The binder covers a largely helical face of the target, an HTH cro/C1-type domain-containing protein from Flavobacterium. Lysines and a glutamate surround exposed hydrophobic side chains there, and the site extends toward the end of the chain.

Target sequence: MEKSKEELDKEILLVAEKIKALRVKAGYTSYETFAFTNDINRVQYYRIEKGQNITLKTLIKVLKIHNLTLEEFFKDLQSY

Starting nanobody: QVQLVESGGGLVQAGGSLRLSCAASGSDIIRILAGWYRQAPGKQREVVATSIGDRGITYADSVKGRFTISRDNDKNTVDLQMNNLKPEDTADYYCRALILTDDGRFASYWGQGTQVTVSS

Computed backbone of the complex, before any changes:
Amino acid sequence: MEKSKEELDKEILLVAEKIKALRVKAGYTSYETFAFTNDINRVQYYRIEKGQNITLKTLIKVLKIHNLTLEEFFKDLQSY
Amino acid sequence: QVQLVESGGGLVQAGGSLRLSCAASGSDIIRILAGWYRQAPGKQREVVATSIGDRGITYADSVKGRFTISRDNDKNTVDLQMNNLKPEDTADYYCRALILTDDGRFASYWGQGTQVTVSS
């Protein structure tokens, strides 16, 4: 079954919100401070948290900062 | 340990309104996705409304224009305002949330449910 564009955009938004949540849990209220501390371009990181469609390499890089695997990140993604 | 507790269900006449509330217990949690689902007798559980962060709100076609999902981050609740209720809205209503827990892991939780009965 082919998903609509709106459903795909929602799944990407969910990824973005999970990434934002990881930053907040790590104690960073500012995405700029998080990006600077972890040597990520601030504009690139802002776009990630806003729901930019990102590469698997980019996602894996961000998850590594939080000591998460892809499996752990997507464990409960079903049911959307 | 996170628990989701629904409240606000009951018996209401057709055309009436109810407000459901889903409270989350637990310290230092972040609710990423929240939603309301329902299951009528003999039917599969279906999505009613979902919210991703402060945006990404989606409604089932059958409730658009009548139901409104909202979040109260201060009370850590997710509410469903149900207006112009119809007998076909009769179901058990369940809260669901995707949460980043204190240990840095993602987990999905269901509430225990609250019954809504709409009489004609």

Residues are numbered sequentially along each chain, not by an antibody scheme, and every mutation is in the binder. Structures and effects alike are computed, not measured, with each effect coming from a comparison of predicted interfaces. The best design at any point is the working design, and each variant is built on it and compared with it.

## Variant 1: D28Y/T58Y/R105Q

In CDR1, D28 holds the target's K25 through a salt bridge and a backbone hydrogen bond. T58 in CDR2 hydrogen-bonds to target K10, while R105 in CDR3 has no lasting partner.

The variant is predicted to bind more weakly. Y58 lies against target E6 and K10, Y28 and Q105 make no stable contact, and the binder shifts. Losing polar links at both ends of the helical face may be the cost, but the three mutations cannot be separated.

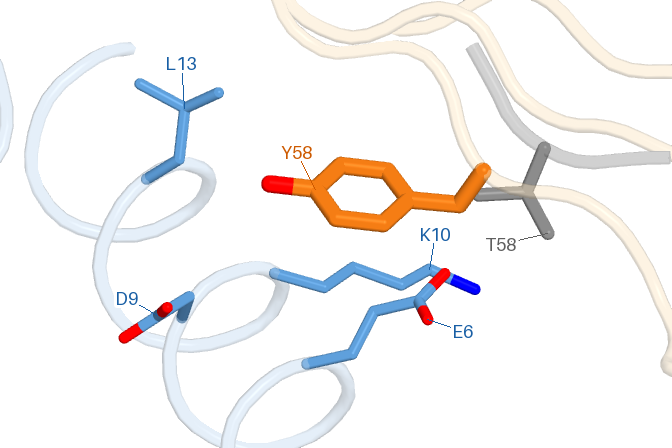
T58Y beside target E6, D9, K10 and L13, with the old side chain gray, the new one orange and target residues blue. Each close-up shows one of several predicted models, with close polar atoms joined by dashes; only those that persist from model to model count as bonds in the text.

## Variant 2: F106Y

F106 in CDR3 sits against the target's K18, L22 and F73. Adding a hydroxyl is computed to be unfavorable. Tyrosine keeps all three neighbors and even hydrogen-bonds to the K18 backbone. That bond probably does not repay the cost of taking a polar group out of water and into a greasy site.

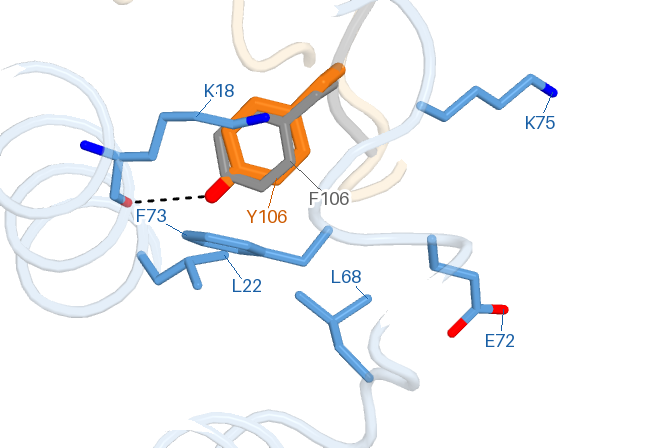
F106Y with target K18, L22, E72 and F73.

## Variant 3: I32W

I32 in CDR1 rests on the target helix at E17, K18 and A21. With tryptophan here, the binder is far less likely to bind, by the model, and no reliable pose emerges. The indole is probably too large for a position so close to the helix.

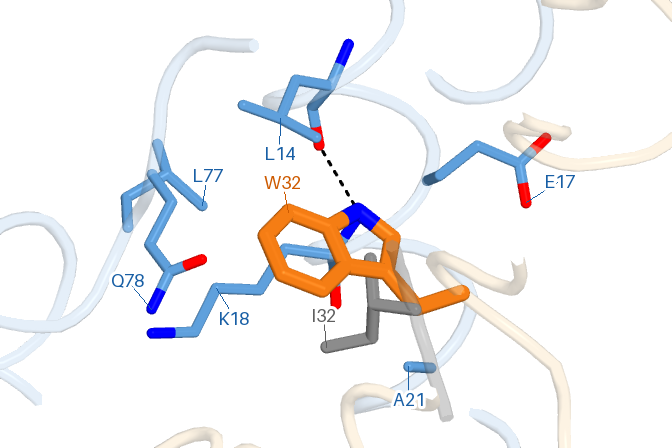
I32W near target L14, E17, K18 and A21.

## Variant 4: S108G

S108 in CDR3 only grazes the target's D76. Removing its side chain leaves the prediction about level. Glycine brushes target Q78 instead, which suggests that the serine side chain contributes little.

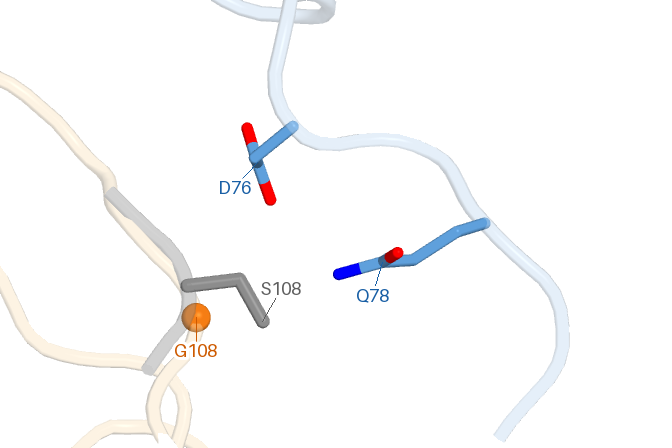
S108G alongside target D76 and Q78.

## Variant 5: D28V

This mutation alone replaces the aspartate paired with target K25, and it comes out behind in the prediction. V28 has no persistent contact. The binder's D102 picks up a backbone hydrogen bond to K25, but that apparently cannot substitute for a charge pair.

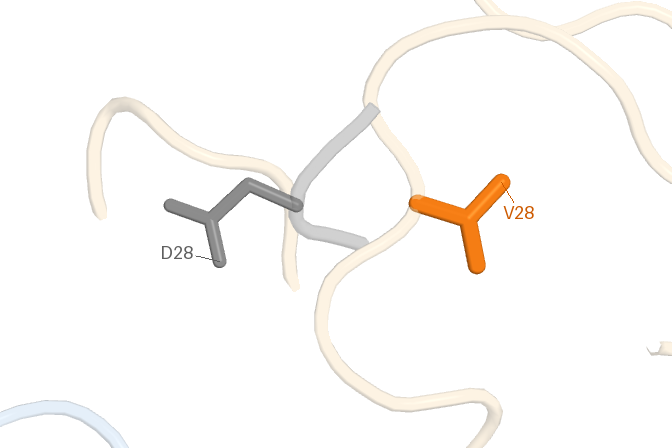
D28V with the old binder laid onto the new pose and no target residue near enough to draw.

## Variant 6: S108F

The serine at the edge of target D76 now becomes a large aromatic. Predicted binding is essentially unchanged, although F108 lies against target D76, S79 and Y80. Added contact on this mostly polar loop seems to be worth little.

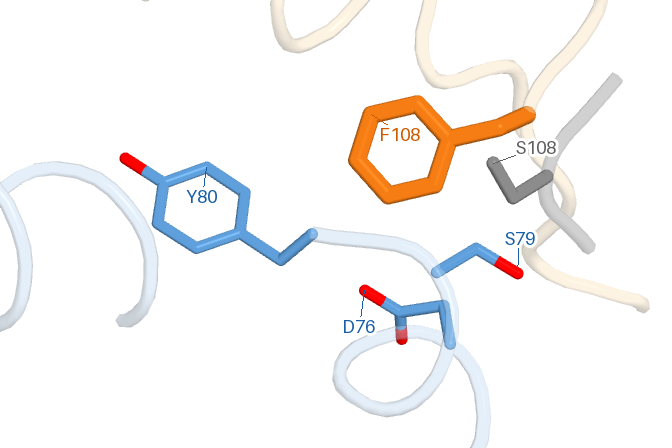
S108F with target D76, S79 and Y80.

## Variant 7: I32Y/R55Y/L100G

Each CDR has one residue replaced. I32 touches target E17, K18 and A21; R55 leans on target L13, close to the like charge of K50; and L100 covers target A21, L22 and K25.

The combination is predicted to bind much more weakly, and the model cannot place it with confidence. Crowding at 32 and the loss of the leucine's hydrophobic surface are both plausible causes, though this variant isolates neither.

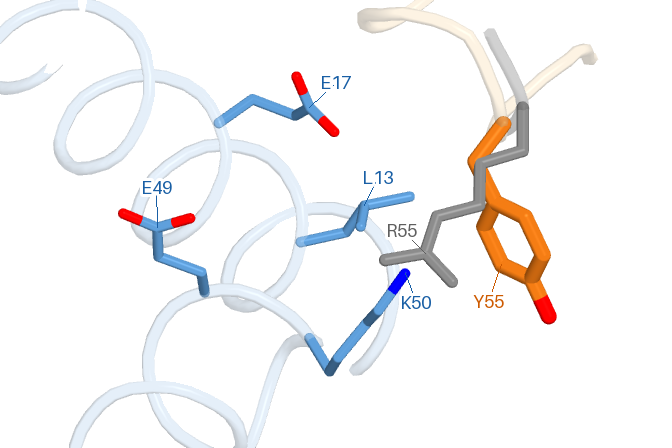
R55Y near target L13, E17, E49 and K50, with the variant laid onto the earlier design's pose.

## Variant 8: D28E

The acid facing target K25 grows by one methylene. The computed effect is neutral. E28 does not hold on to the lysine, but the binder's D102 forms a salt bridge with it. Taken with D28V, this suggests that K25 favors a carboxylate partner, though not necessarily one at 28.

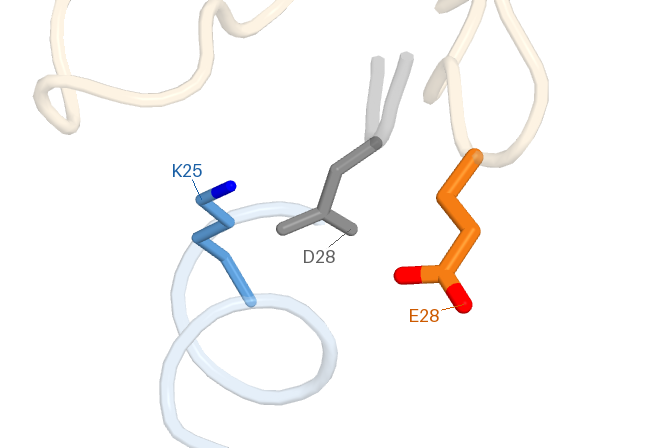
D28E and target K25.

## Variant 9: I32Y

Here tyrosine is the only change, replacing the isoleucine against target E17, K18 and A21. It comes out far behind in the prediction, with no dependable pose. This mutation is therefore sufficient to explain variant 7, and its agreement with tryptophan points to a size limit.

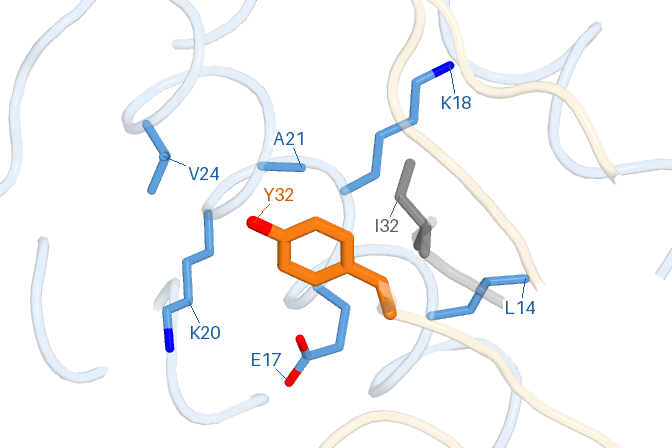
I32Y among target E17, K18, K20 and A21.

## Variant 10: I30W/G53H/F106W

I30 in CDR1 lies over the target's A21, V24 and K25, G53 in CDR2 just reaches target E17, and F106 contacts target K18, L22 and F73.

Enlarging all three is computed to be strongly unfavorable, and the binder finds no convincing position. Overpacking is the likely reason, but it cannot be pinned on one residue.

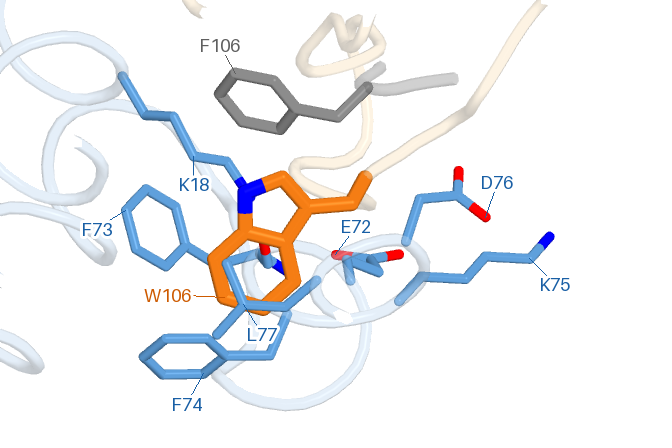
F106W near target K18, E72, F73 and L77, with the variant laid onto the earlier design's pose.

## Variant 11: I57F

I57 in CDR2 meets the target's K10 through a backbone hydrogen bond. Phenylalanine makes no real difference to the prediction. The same bond persists, as one would expect of an interaction that does not use the side chain.

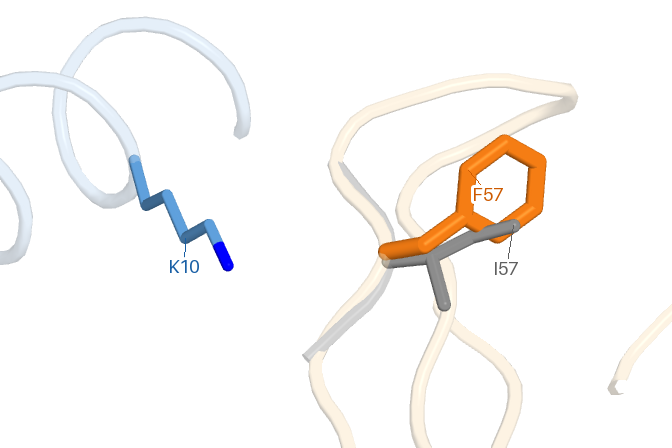
I57F next to target K10.

## Variant 12: I29D

I29 in CDR1 makes only glancing contact with target K25. The aspartate variant is predicted to bind about as tightly as the working design. D29 and the binder's D102 both form salt bridges to K25, while D28 loses its backbone hydrogen bond and I30 its packing against that lysine. The gains and losses appear to cancel.

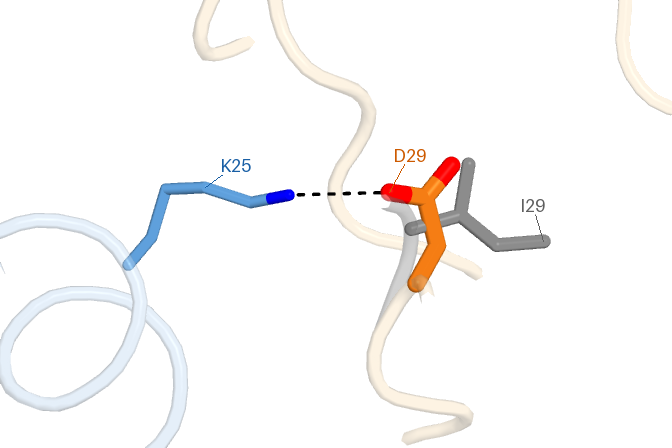
I29D beside target K25.

## Variant 13: R31I

R31 in CDR1 has no consistent contact with the target. The isoleucine variant is predicted to bind more tightly, and it becomes the working design. I31 makes no lasting contact either, so the contacts do not explain the gain. Removing a positive charge near a lysine-rich face might help, as might a change in the loop's preferred shape.

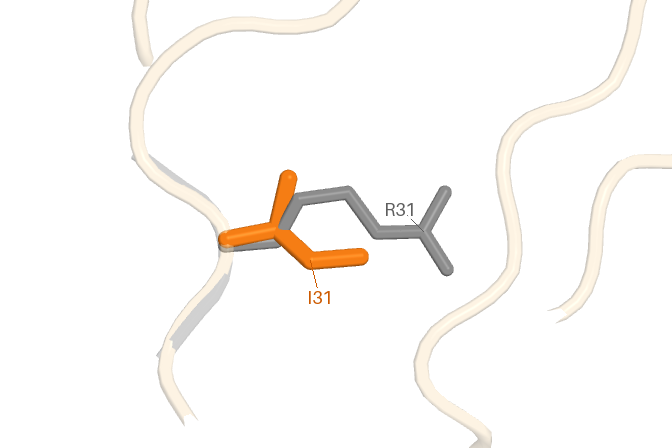
R31I, with no target residue close enough to be drawn.

## Variant 14: F106M

On the R31I background, a flexible chain replaces the ring that contacts target K18, L22 and F73. By the model, this variant is much less likely to bind.

M106 keeps K18 but leaves L22 and F73 for target D76 and L77, with a backbone hydrogen bond to D76. The binder's L98 also loses its hold on K18. The flat, nonpolar ring seems to seat CDR3 in a way that methionine cannot.

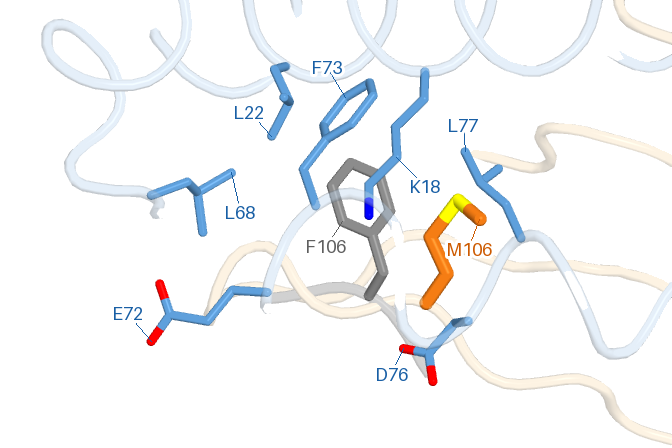
F106M with target K18, L22, F73, D76 and L77.

## Variant 15: D28V/I30S/F106L

These mutations replace the acid at target K25, the isoleucine over target A21 and V24, and the ring against target L22 and F73.

The prediction puts the variant far behind and offers no trustworthy pose. D28V was already unfavorable alone, and the smaller residues at 30 and 106 probably give up hydrophobic packing too, though their shares are unknown.

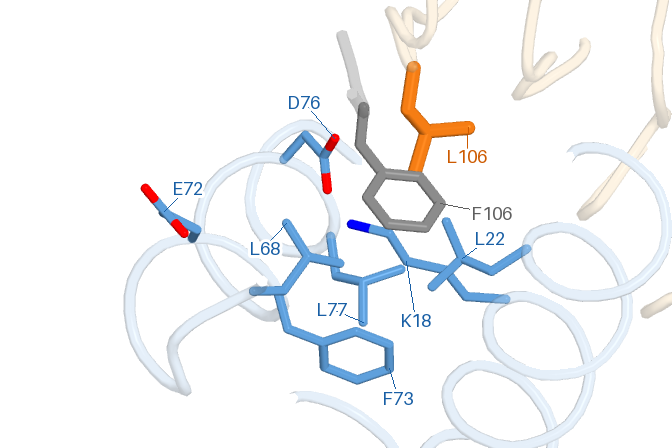
F106L near target K18, L22 and F73.

## Variant 16: I32V/L33F/D102R

In the working design, I32 touches target E17 and K18, its CDR1 neighbor L33 touches target L14 and Y80, and D102 in CDR3 skims target K25.

Together the mutations are computed to be favorable, and all three are carried forward. V32 keeps both contacts, consistent with a site that suits compact side chains. F33 rests on Y80 but no longer on L14, and R102 still only skims K25. Aromatic packing against Y80 may contribute, but no single mutation can be credited.

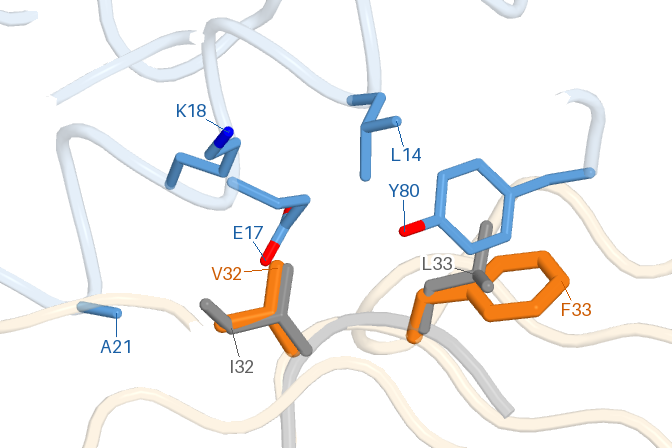
I32V/L33F with target L14, E17, K18, A21 and Y80.

## Variant 17: L100F

L100 in CDR3 fits against the target's A21, L22 and K25. Phenylalanine is predicted to bind far more weakly. It touches the same three residues, so the contacts alone give no explanation. A rigid ring may simply fit this patch less well than a branched aliphatic chain.

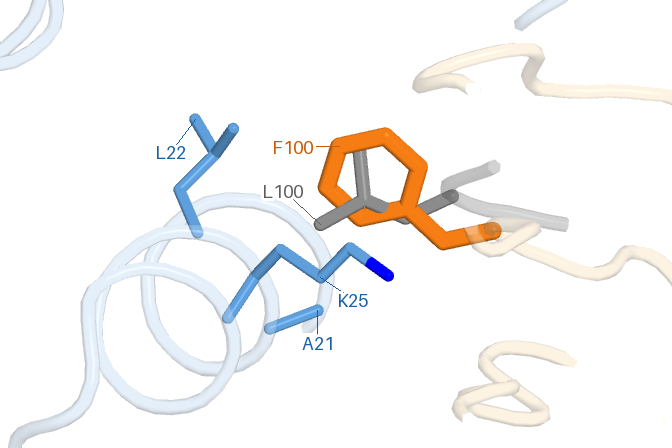
L100F against target A21, L22 and K25.

## Variant 18: L98E

L98 in CDR3 lies against target K18 and Y80. Glutamate comes out ahead in the prediction and is kept. E98 still packs along K18, and it adds a salt bridge to that lysine and a hydrogen bond to Y80. It probably suits the site because its methylenes preserve some nonpolar contact while its carboxylate satisfies both polar neighbors.

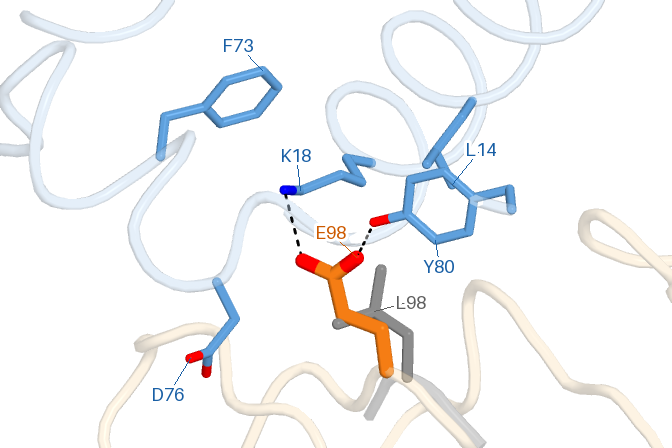
L98E with target L14, K18, F73 and Y80.

## What this target wants from a binder

The best design overall carries R31I/I32V/L33F/L98E/D102R. It is predicted to bind much more tightly than the starting nanobody, and its modelled interface is confident.

Final sequence: QVQLVESGGGLVQAGGSLRLSCAASGSDIIIVFAGWYRQAPGKQREVVATSIGDRGITYADSVKGRFTISRDNDKNTVDLQMNNLKPEDTADYYCRAEILTRDGRFASYWGQGTQVTVSS

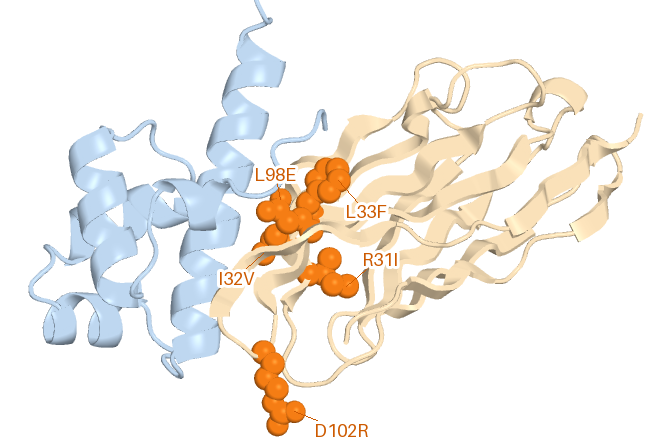
The whole final complex, with the target pale blue, the binder pale orange and side chains that differ from the start as orange spheres.

The predictions favor a closely fitted hydrophobic center. On the binder, that means phenylalanine at 106 against target K18, L22 and F73, leucine at 100 over target A21 and L22, and a compact aliphatic residue at 32. The binder's I30, I52 and F33 extend the packing to the target's V24, L13/L14 and Y80 respectively, though none was tested alone.

Around that center, the model favors polar partners for the target's charges: an acid at binder position 28 near K25, and glutamate at 98 for K18 and Y80. In the final complex, the binder's T58 also hydrogen-bonds to target K10, and its R55 and R105 pair with target E17 and E72. Isoleucine is preferred to arginine at binder position 31 despite making no steady contact, while 57 and 108 tolerate the substitutions tried.

The predictions argue against large aromatics at 32, phenylalanine at 100, tyrosine or methionine at 106, and valine in place of the acid at 28. Extra contacts alone do not improve predicted binding here, as the ring at 108 and the added acid at 29 both show.